The target is Antitoxin.

Target sequence: MQVTSVSDARAGLSRIIGSFRDGSDEPVIIGSHRRPQAVLLPYDRFLALTEAGPAKIGLDRLRAQRALIERLAALSHLGDVQVYGSIARGDQTELSDVDLLVTPQTDATLFDVAQFEIDMEALLGVPVSVVSAAALNPEHDATILREAVRL

Starting minibinder sequence: SEELDEYLEPLGRIVERLAKNPKSLINSNFTEKDIEQYEKFVKKLQELLAKEEKTKEDLEEIADTFDELSELFEKYGPNLGFDREELERLIN

Structure prediction before any mutation:
């Protein structure tokens, strides 16, 4: 997955908008040096995000943003995004962090995990903690593995 | 240079994440000594990256400290993702 350069986004803007009219829901991520800086979305997806925005973060809110979240994860070479902790249990408050579990792909790095955390905090506007499945000890972290639910 | 600053700004943000949530990124098999070394290296990187003007010696120390952090993680498998060759290209 690549971040689209500003030059390429400019050159291809009509094509991107055309793809949205043709029903693509796939966000286009724009930036430099593989750093996301902006996103193009279909307008109806933007409206859906706005309608979901003011409430505390729950599982339904995260699932409404699944396509964007999975795209951001893929840009960081991460997949299989799951939720654990208070949101997975359904006992979240307005002060709750969002706890995510991800599976690294072959070339994933710790910088990628950190970048995905940054992206998710920007998206959601609340603290986010991301744990890589590769960093878990099944004997110590069995609760995370049992709680985790797919987006 | 502008290119160097564009390279370093994202690194600074990443280092702040490493400092904020060490448990989310630290392998659960880290010993207490490993955690102390991690915190020392991350704090050093925070200080160096926060300097408004960085000497060549500061930039080399940043690279060396990231390499030491990478070595710490390597014994548990994860690749940190630091590209020393890119930073050296921008220094020279």

Every structure and binding outcome here is computed rather than measured.

## Trial 1: Position 66

Q: Phe66, in the binder's third helix, rests against target Phe111. Is valine in place of Phe66 predicted to improve on the starting design?

A: No, it is a large step backward, and the start remains the current lead. No reliable bound structure emerges; valine may be too short to reach Phe111.

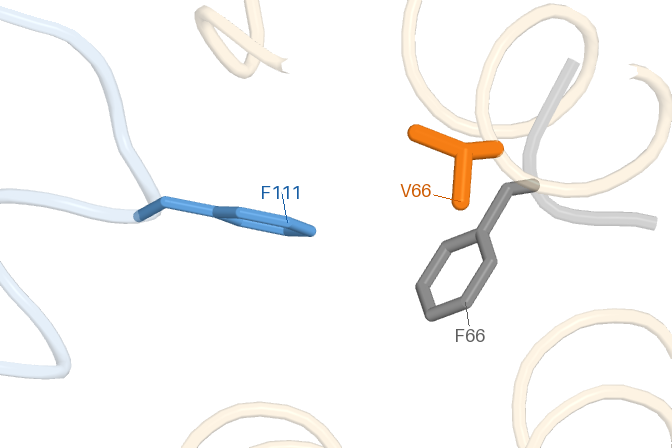
Valine (new, orange) in place of Phe66 (old, gray), with target Phe111 (blue). Dashes in these pictures mark polar contacts in a single prediction; the text goes by what most predictions agree on, which may be fewer bonds.

## Trial 2: Position 18

Q: Leu18, in the binder's first helix, only grazes target Phe111. How does phenylalanine in place of Leu18 compare?

A: It probably outperforms the current lead and is kept. The ring packs against target Phe111 and Ala114, likely filling spare hydrophobic space. Binder Asn21 also gains contact with target Glu117, and binder Ser28 hydrogen-bonds to target Asp141.

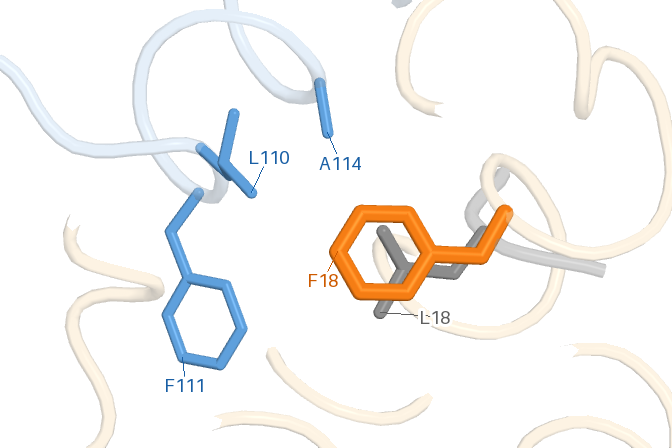
Phenylalanine in place of Leu18, with target Leu110, Phe111 and Ala114.

## Trial 3: Positions 80 and 83

Q: In a binder loop, Leu80 holds target Leu110 and Phe111 through packing and backbone hydrogen bonds, while Asp83 makes no lasting contact. Do phenylalanine in place of Leu80 and serine in place of Asp83 strengthen binding?

A: No, predicted binding gets much weaker. Phe80 keeps the packing but loses the backbone bond to Phe111, and binder Phe82 also leaves that residue. Neither mutation can be blamed alone.

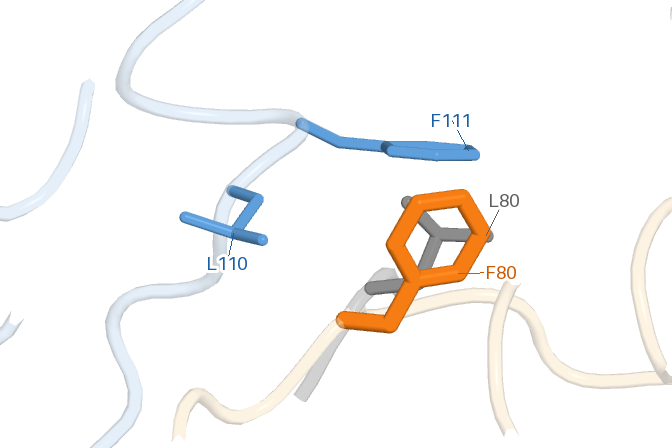
Phenylalanine in place of Leu80, with target Leu110 and Phe111.

## Trial 4: Position 25

Q: Binder loop residue Leu25 lies against target Leu110. Will phenylalanine in place of Leu25 let the binder engage more strongly?

A: Yes, stronger binding is predicted, and the mutation is kept. The ring settles on target Val113 and Ala114, perhaps covering that nonpolar helical surface better, although binder Phe18 loses its packing with Ala114 and binder Asn21 with target Glu117.

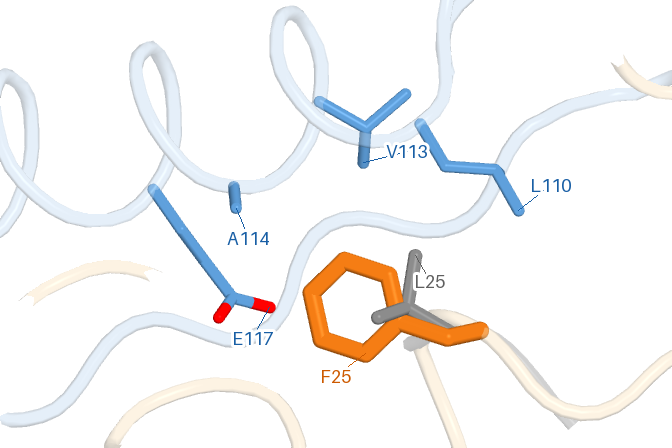
Phenylalanine in place of Leu25, with target Leu110, Val113, Ala114 and Glu117.

## Trial 5: Position 24

Q: Binder loop residue Ser24 hydrogen-bonds to target Glu117 and the Val130 backbone. Is leucine in place of Ser24 a predicted improvement?

A: No, it is a large setback. Leucine touches target Val130 and Val131 but has no hydroxyl for those bonds. Binder Ser28 and Asn29 also lose hydrogen bonds, suggesting that serine anchors the loop.

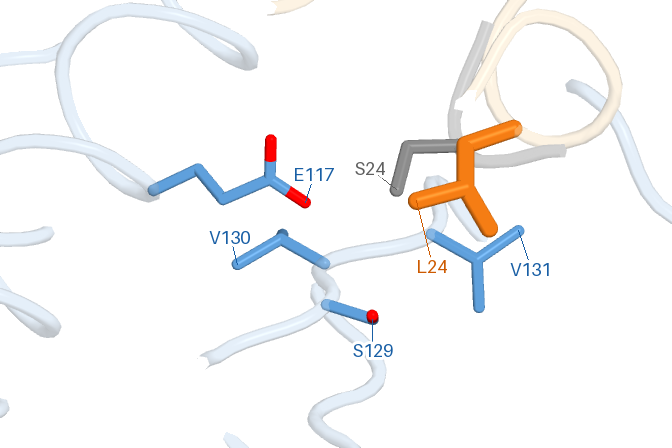
Leucine in place of Ser24, with target Glu117, Val130 and Val131.

## Trial 6: Position 21

Q: Binder loop residue Asn21 hydrogen-bonds to target Glu117 and Ser129. How does phenylalanine in place of Asn21 fare?

A: It probably matches the current lead and is not kept. Packing against target Asp97, Pro127, Val128 and Ser129, plus new contacts from binder Ser24 and Phe25, may offset the lost bonds.

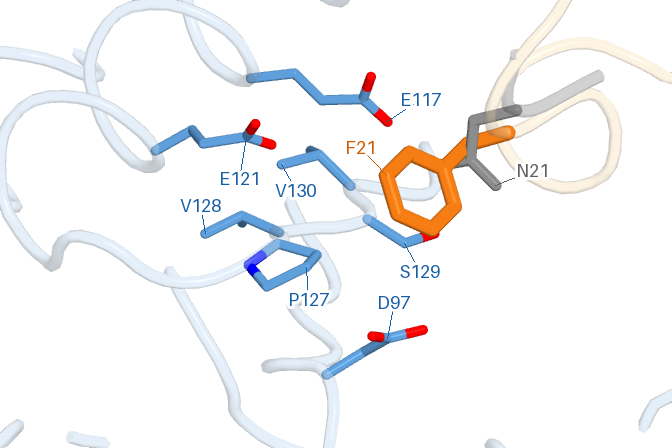
Phenylalanine in place of Asn21, with target Asp97, Glu117, Pro127, Val128 and Ser129.

## Trial 7: Position 13

Q: Arg13, in the binder's first helix, brushes target Ile118. Does isoleucine in place of Arg13 strengthen binding?

A: No, predicted binding is about the same, so arginine stays. Isoleucine also scarcely reaches Ile118, suggesting a peripheral position.

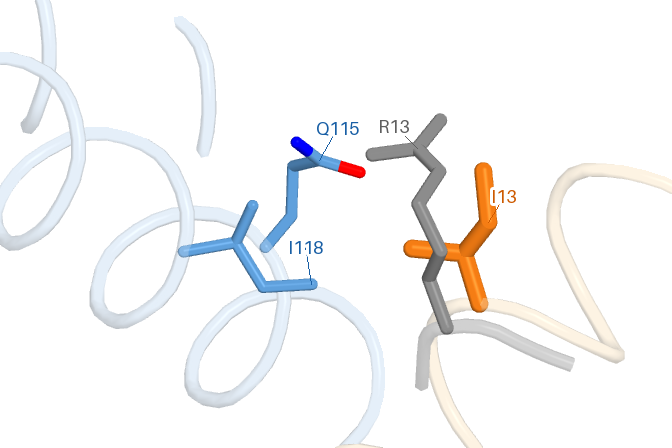
Isoleucine in place of Arg13, with target Gln115 and Ile118.

## Trial 8: Positions 10 and 78

Q: Pro10, in the binder's first helix, has no stable contact, while its loop residue Pro78 meets target Leu110. Will tyrosine in place of Pro10 and leucine in place of Pro78 give stronger engagement?

A: Yes, computed binding is stronger, and both carry forward. Tyr10 packs against target Phe111, and Leu78 against target Ala134 and Ala135. Binder Asn21 gains a hydrogen bond to the target's Val128 backbone, while binder Ser28 trades its backbone bond with target Ala135 for packing against His140. Wider hydrophobic coverage may help, but the two contributions cannot be separated.

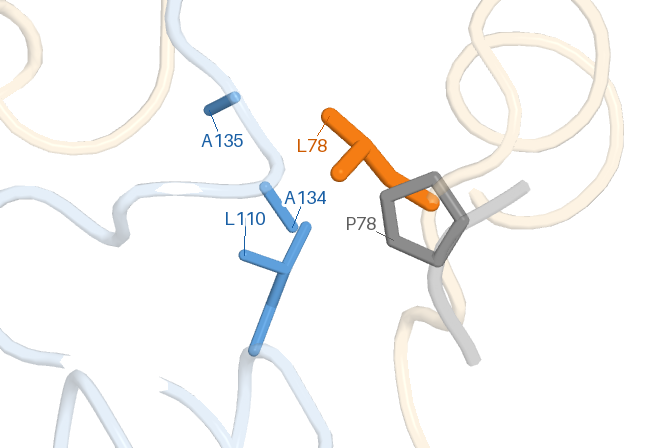
Leucine in place of Pro78, with target Leu110, Ala134 and Ala135.

## Trial 9: Positions 13 and 79

Q: Binder Arg13 skims target Ile118, and binder loop residue Asn79 bonds backbone to backbone with target Leu110. Are glutamate in place of Arg13 and threonine in place of Asn79 predicted to improve matters?

A: No, the result is roughly equal, and neither is kept. Glu13 stays marginal, while Thr79 adds contact with target Thr109 and retains the backbone bond, which probably matters more than the side chain.

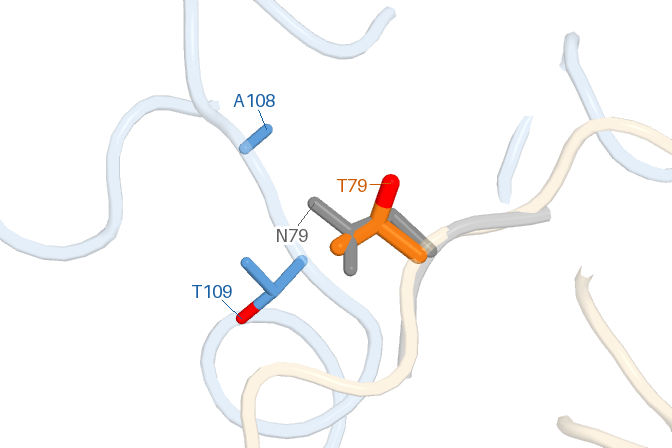
Threonine in place of Asn79, with target Ala108 and Thr109.

## Trial 10: Position 25

Q: Binder Phe25 covers target Val113 and Ala114. How does proline in place of Phe25 affect the design?

A: It probably underperforms the current lead. Proline makes no steady contact, and binder Asn21 loses its bond to target Val128, though binder Phe18 gains target Leu110. Lost ring packing and a constrained loop are plausible causes.

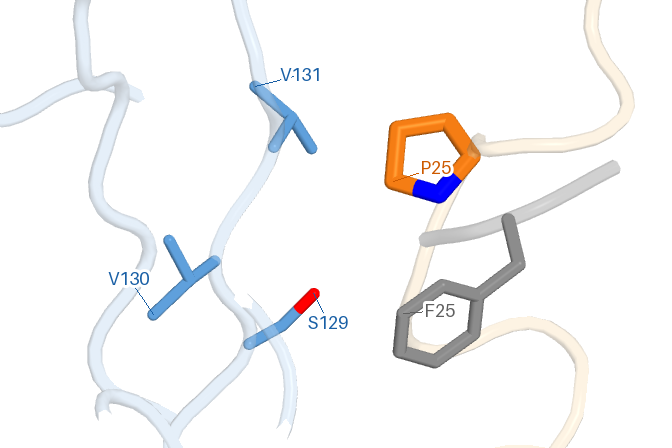
Proline in place of Phe25, with the old binder overlaid on the new pose beside target Ser129, Val130 and Val131.

## Trial 11: Position 66

Q: Binder Phe66 leans on target Phe111. Does tyrosine in place of Phe66 strengthen binding?

A: No, modelled binding hardly changes, and phenylalanine stays. Tyrosine preserves the contact; given the valine result, a large aromatic side chain seems to be what counts.

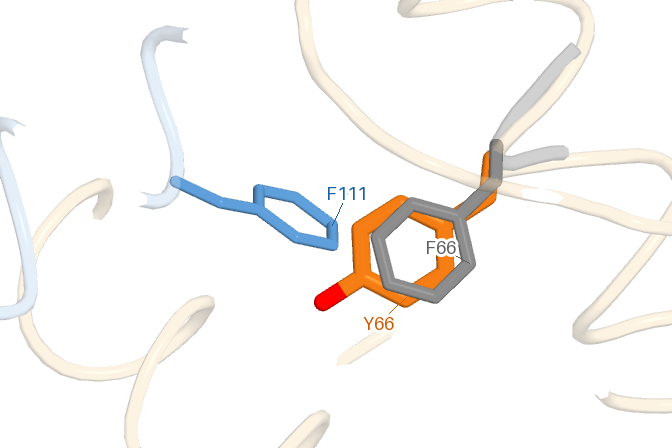
Tyrosine in place of Phe66, with target Phe111.

## Trial 12: Position 29

Q: Binder loop residue Asn29 touches and hydrogen-bonds to target Asn137. Will glutamine in place of Asn29 make the binder engage more strongly?

A: No, it is expected to bind about as strongly, and asparagine stays. The longer amide keeps the packing without the bond, which apparently contributes little.

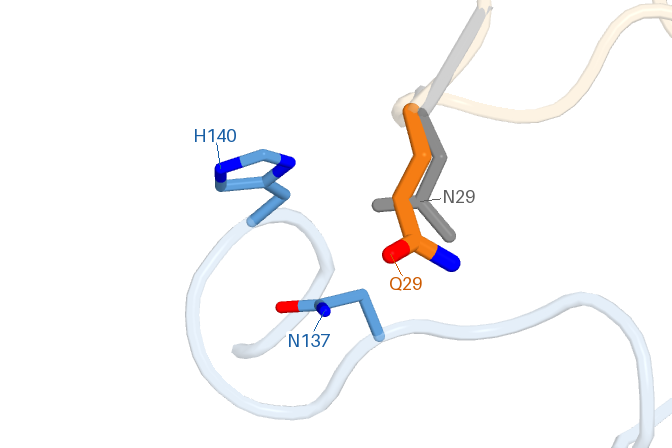
Glutamine in place of Asn29, with target Asn137 and His140.

## Trial 13: Position 27

Q: Binder loop residue Asn27 sits against target Ala135. Is phenylalanine in place of Asn27 predicted to beat the current lead?

A: No, it is roughly equal and is set aside. The ring finds only the same small alanine, so its extra surface likely goes unused.

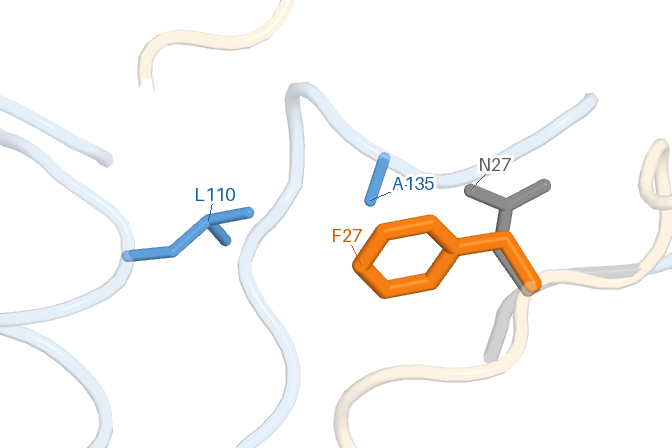
Phenylalanine in place of Asn27, with target Leu110 and Ala135.

## Trial 14: Position 81

Q: Binder loop residue Gly81 lightly contacts target Thr109 and Phe111. How does proline in place of Gly81 compare?

A: It probably falls far below the current lead. Proline packs against both, but binder Leu80 loses its backbone bonds to target Leu110 and Phe111, and binder Leu78 leaves target Ala134. Proline's rigid ring likely distorts the loop.

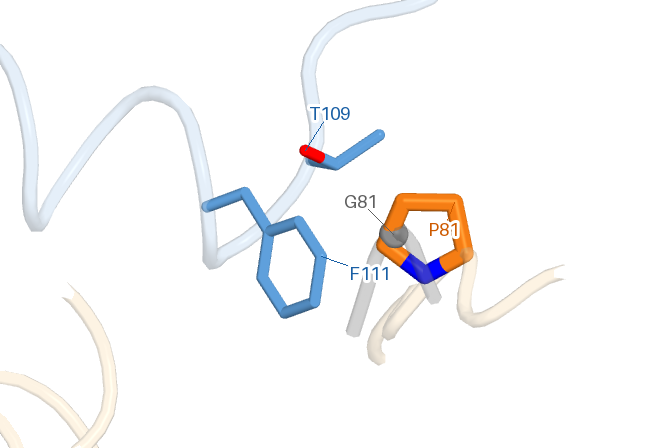
Proline in place of Gly81, with target Thr109 and Phe111.

## Trial 15: Position 80

Q: Binder Leu80 packs against target Phe111 and forms backbone bonds with it and Leu110. Does phenylalanine in place of Leu80, alone, strengthen binding?

A: No, predicted binding is similar, and leucine stays. Phe80 preserves the bonds and adds packing against Leu110. This casts suspicion on binder Ser83 in trial 3, although the current lead has changed since then.

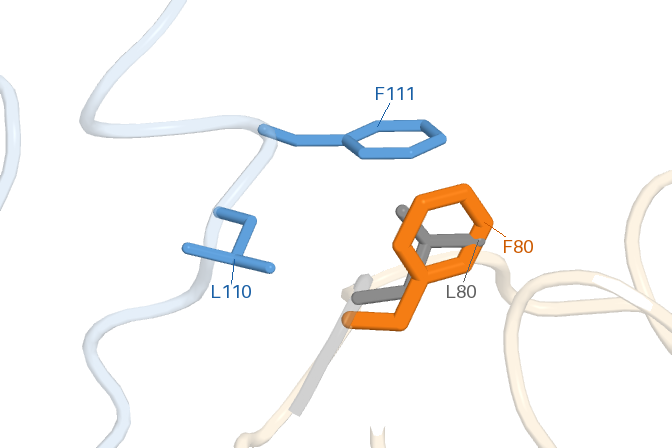
Phenylalanine in place of Leu80, with target Leu110 and Phe111.

## Trial 16: Position 79

Q: Binder Asn79 shares a backbone bond with target Leu110. Will aspartate in place of Asn79 tighten engagement?

A: No, computed binding is about as strong, and asparagine stays. Like threonine, aspartate keeps the bond and touches target Thr109, again suggesting a mainly backbone role.

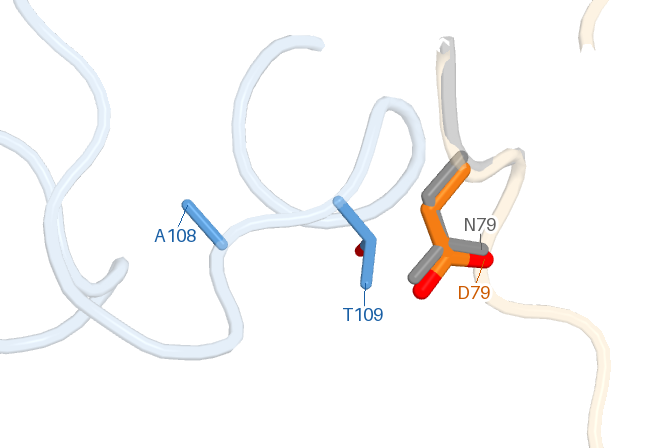
Aspartate in place of Asn79, with target Ala108 and Thr109.

## Trial 17: Positions 14 and 24

Q: Ile14, in the binder's first helix, contacts target Phe111 and Ala114, while binder Ser24 bonds to target Glu117 and Val130. Are valine in place of Ile14 and histidine in place of Ser24 a predicted improvement?

A: No, they are a step backward. Val14 keeps its partners, but His24 exchanges serine's bonds for packing against target Ser129 and Val131. Despite gains nearby, binder Asn21 loses hydrogen bonds and binder Lys23 loses its salt bridge to target Asp97. Trial 5 makes histidine the likelier cause, though it is not isolated here.

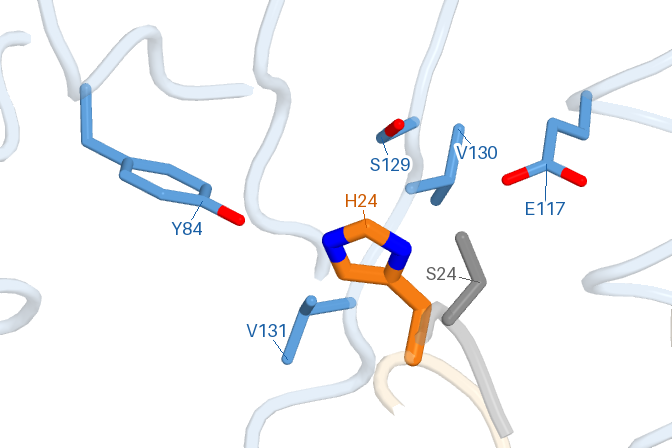
Histidine in place of Ser24, with target Glu117, Ser129, Val130 and Val131.

## What the target wants

The best design carries Tyr10, Phe18, Phe25 and Leu78 and is predicted to bind far better than the start.

Final sequence: SEELDEYLEYLGRIVERFAKNPKSFINSNFTEKDIEQYEKFVKKLQELLAKEEKTKEDLEEIADTFDELSELFEKYGLNLGFDREELERLIN

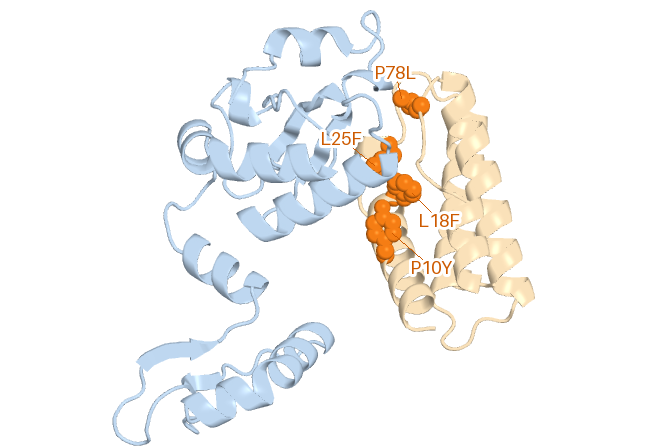
The final complex, with the target pale blue, the binder pale orange and changed side chains as orange spheres.

The predictions favor surrounding target Phe111 with hydrophobic and aromatic side chains: binder Tyr10, Leu11, Ile14, Phe18, Leu80, Phe82 and a ring at 66. They also favor binder Phe25 over target Val113 and Ala114, and binder Leu78, tested only alongside Tyr10, against target Ala134 and Ala135.

The favored polar contacts come from a small hydrogen-bonding serine at binder position 24 and from the backbone of positions 79 and 80, paired with target Leu110 and Phe111. Binder Arg17 and Lys20, never varied, form modelled salt bridges at the target's acidic Glu117 and Glu121 patch.

Binder positions 13, 21, 27, 29 and 79 accept the substitutions tried without predicted gain. The predictions disfavor bulk at 24, a short side chain at 66, and proline at 25 or 81.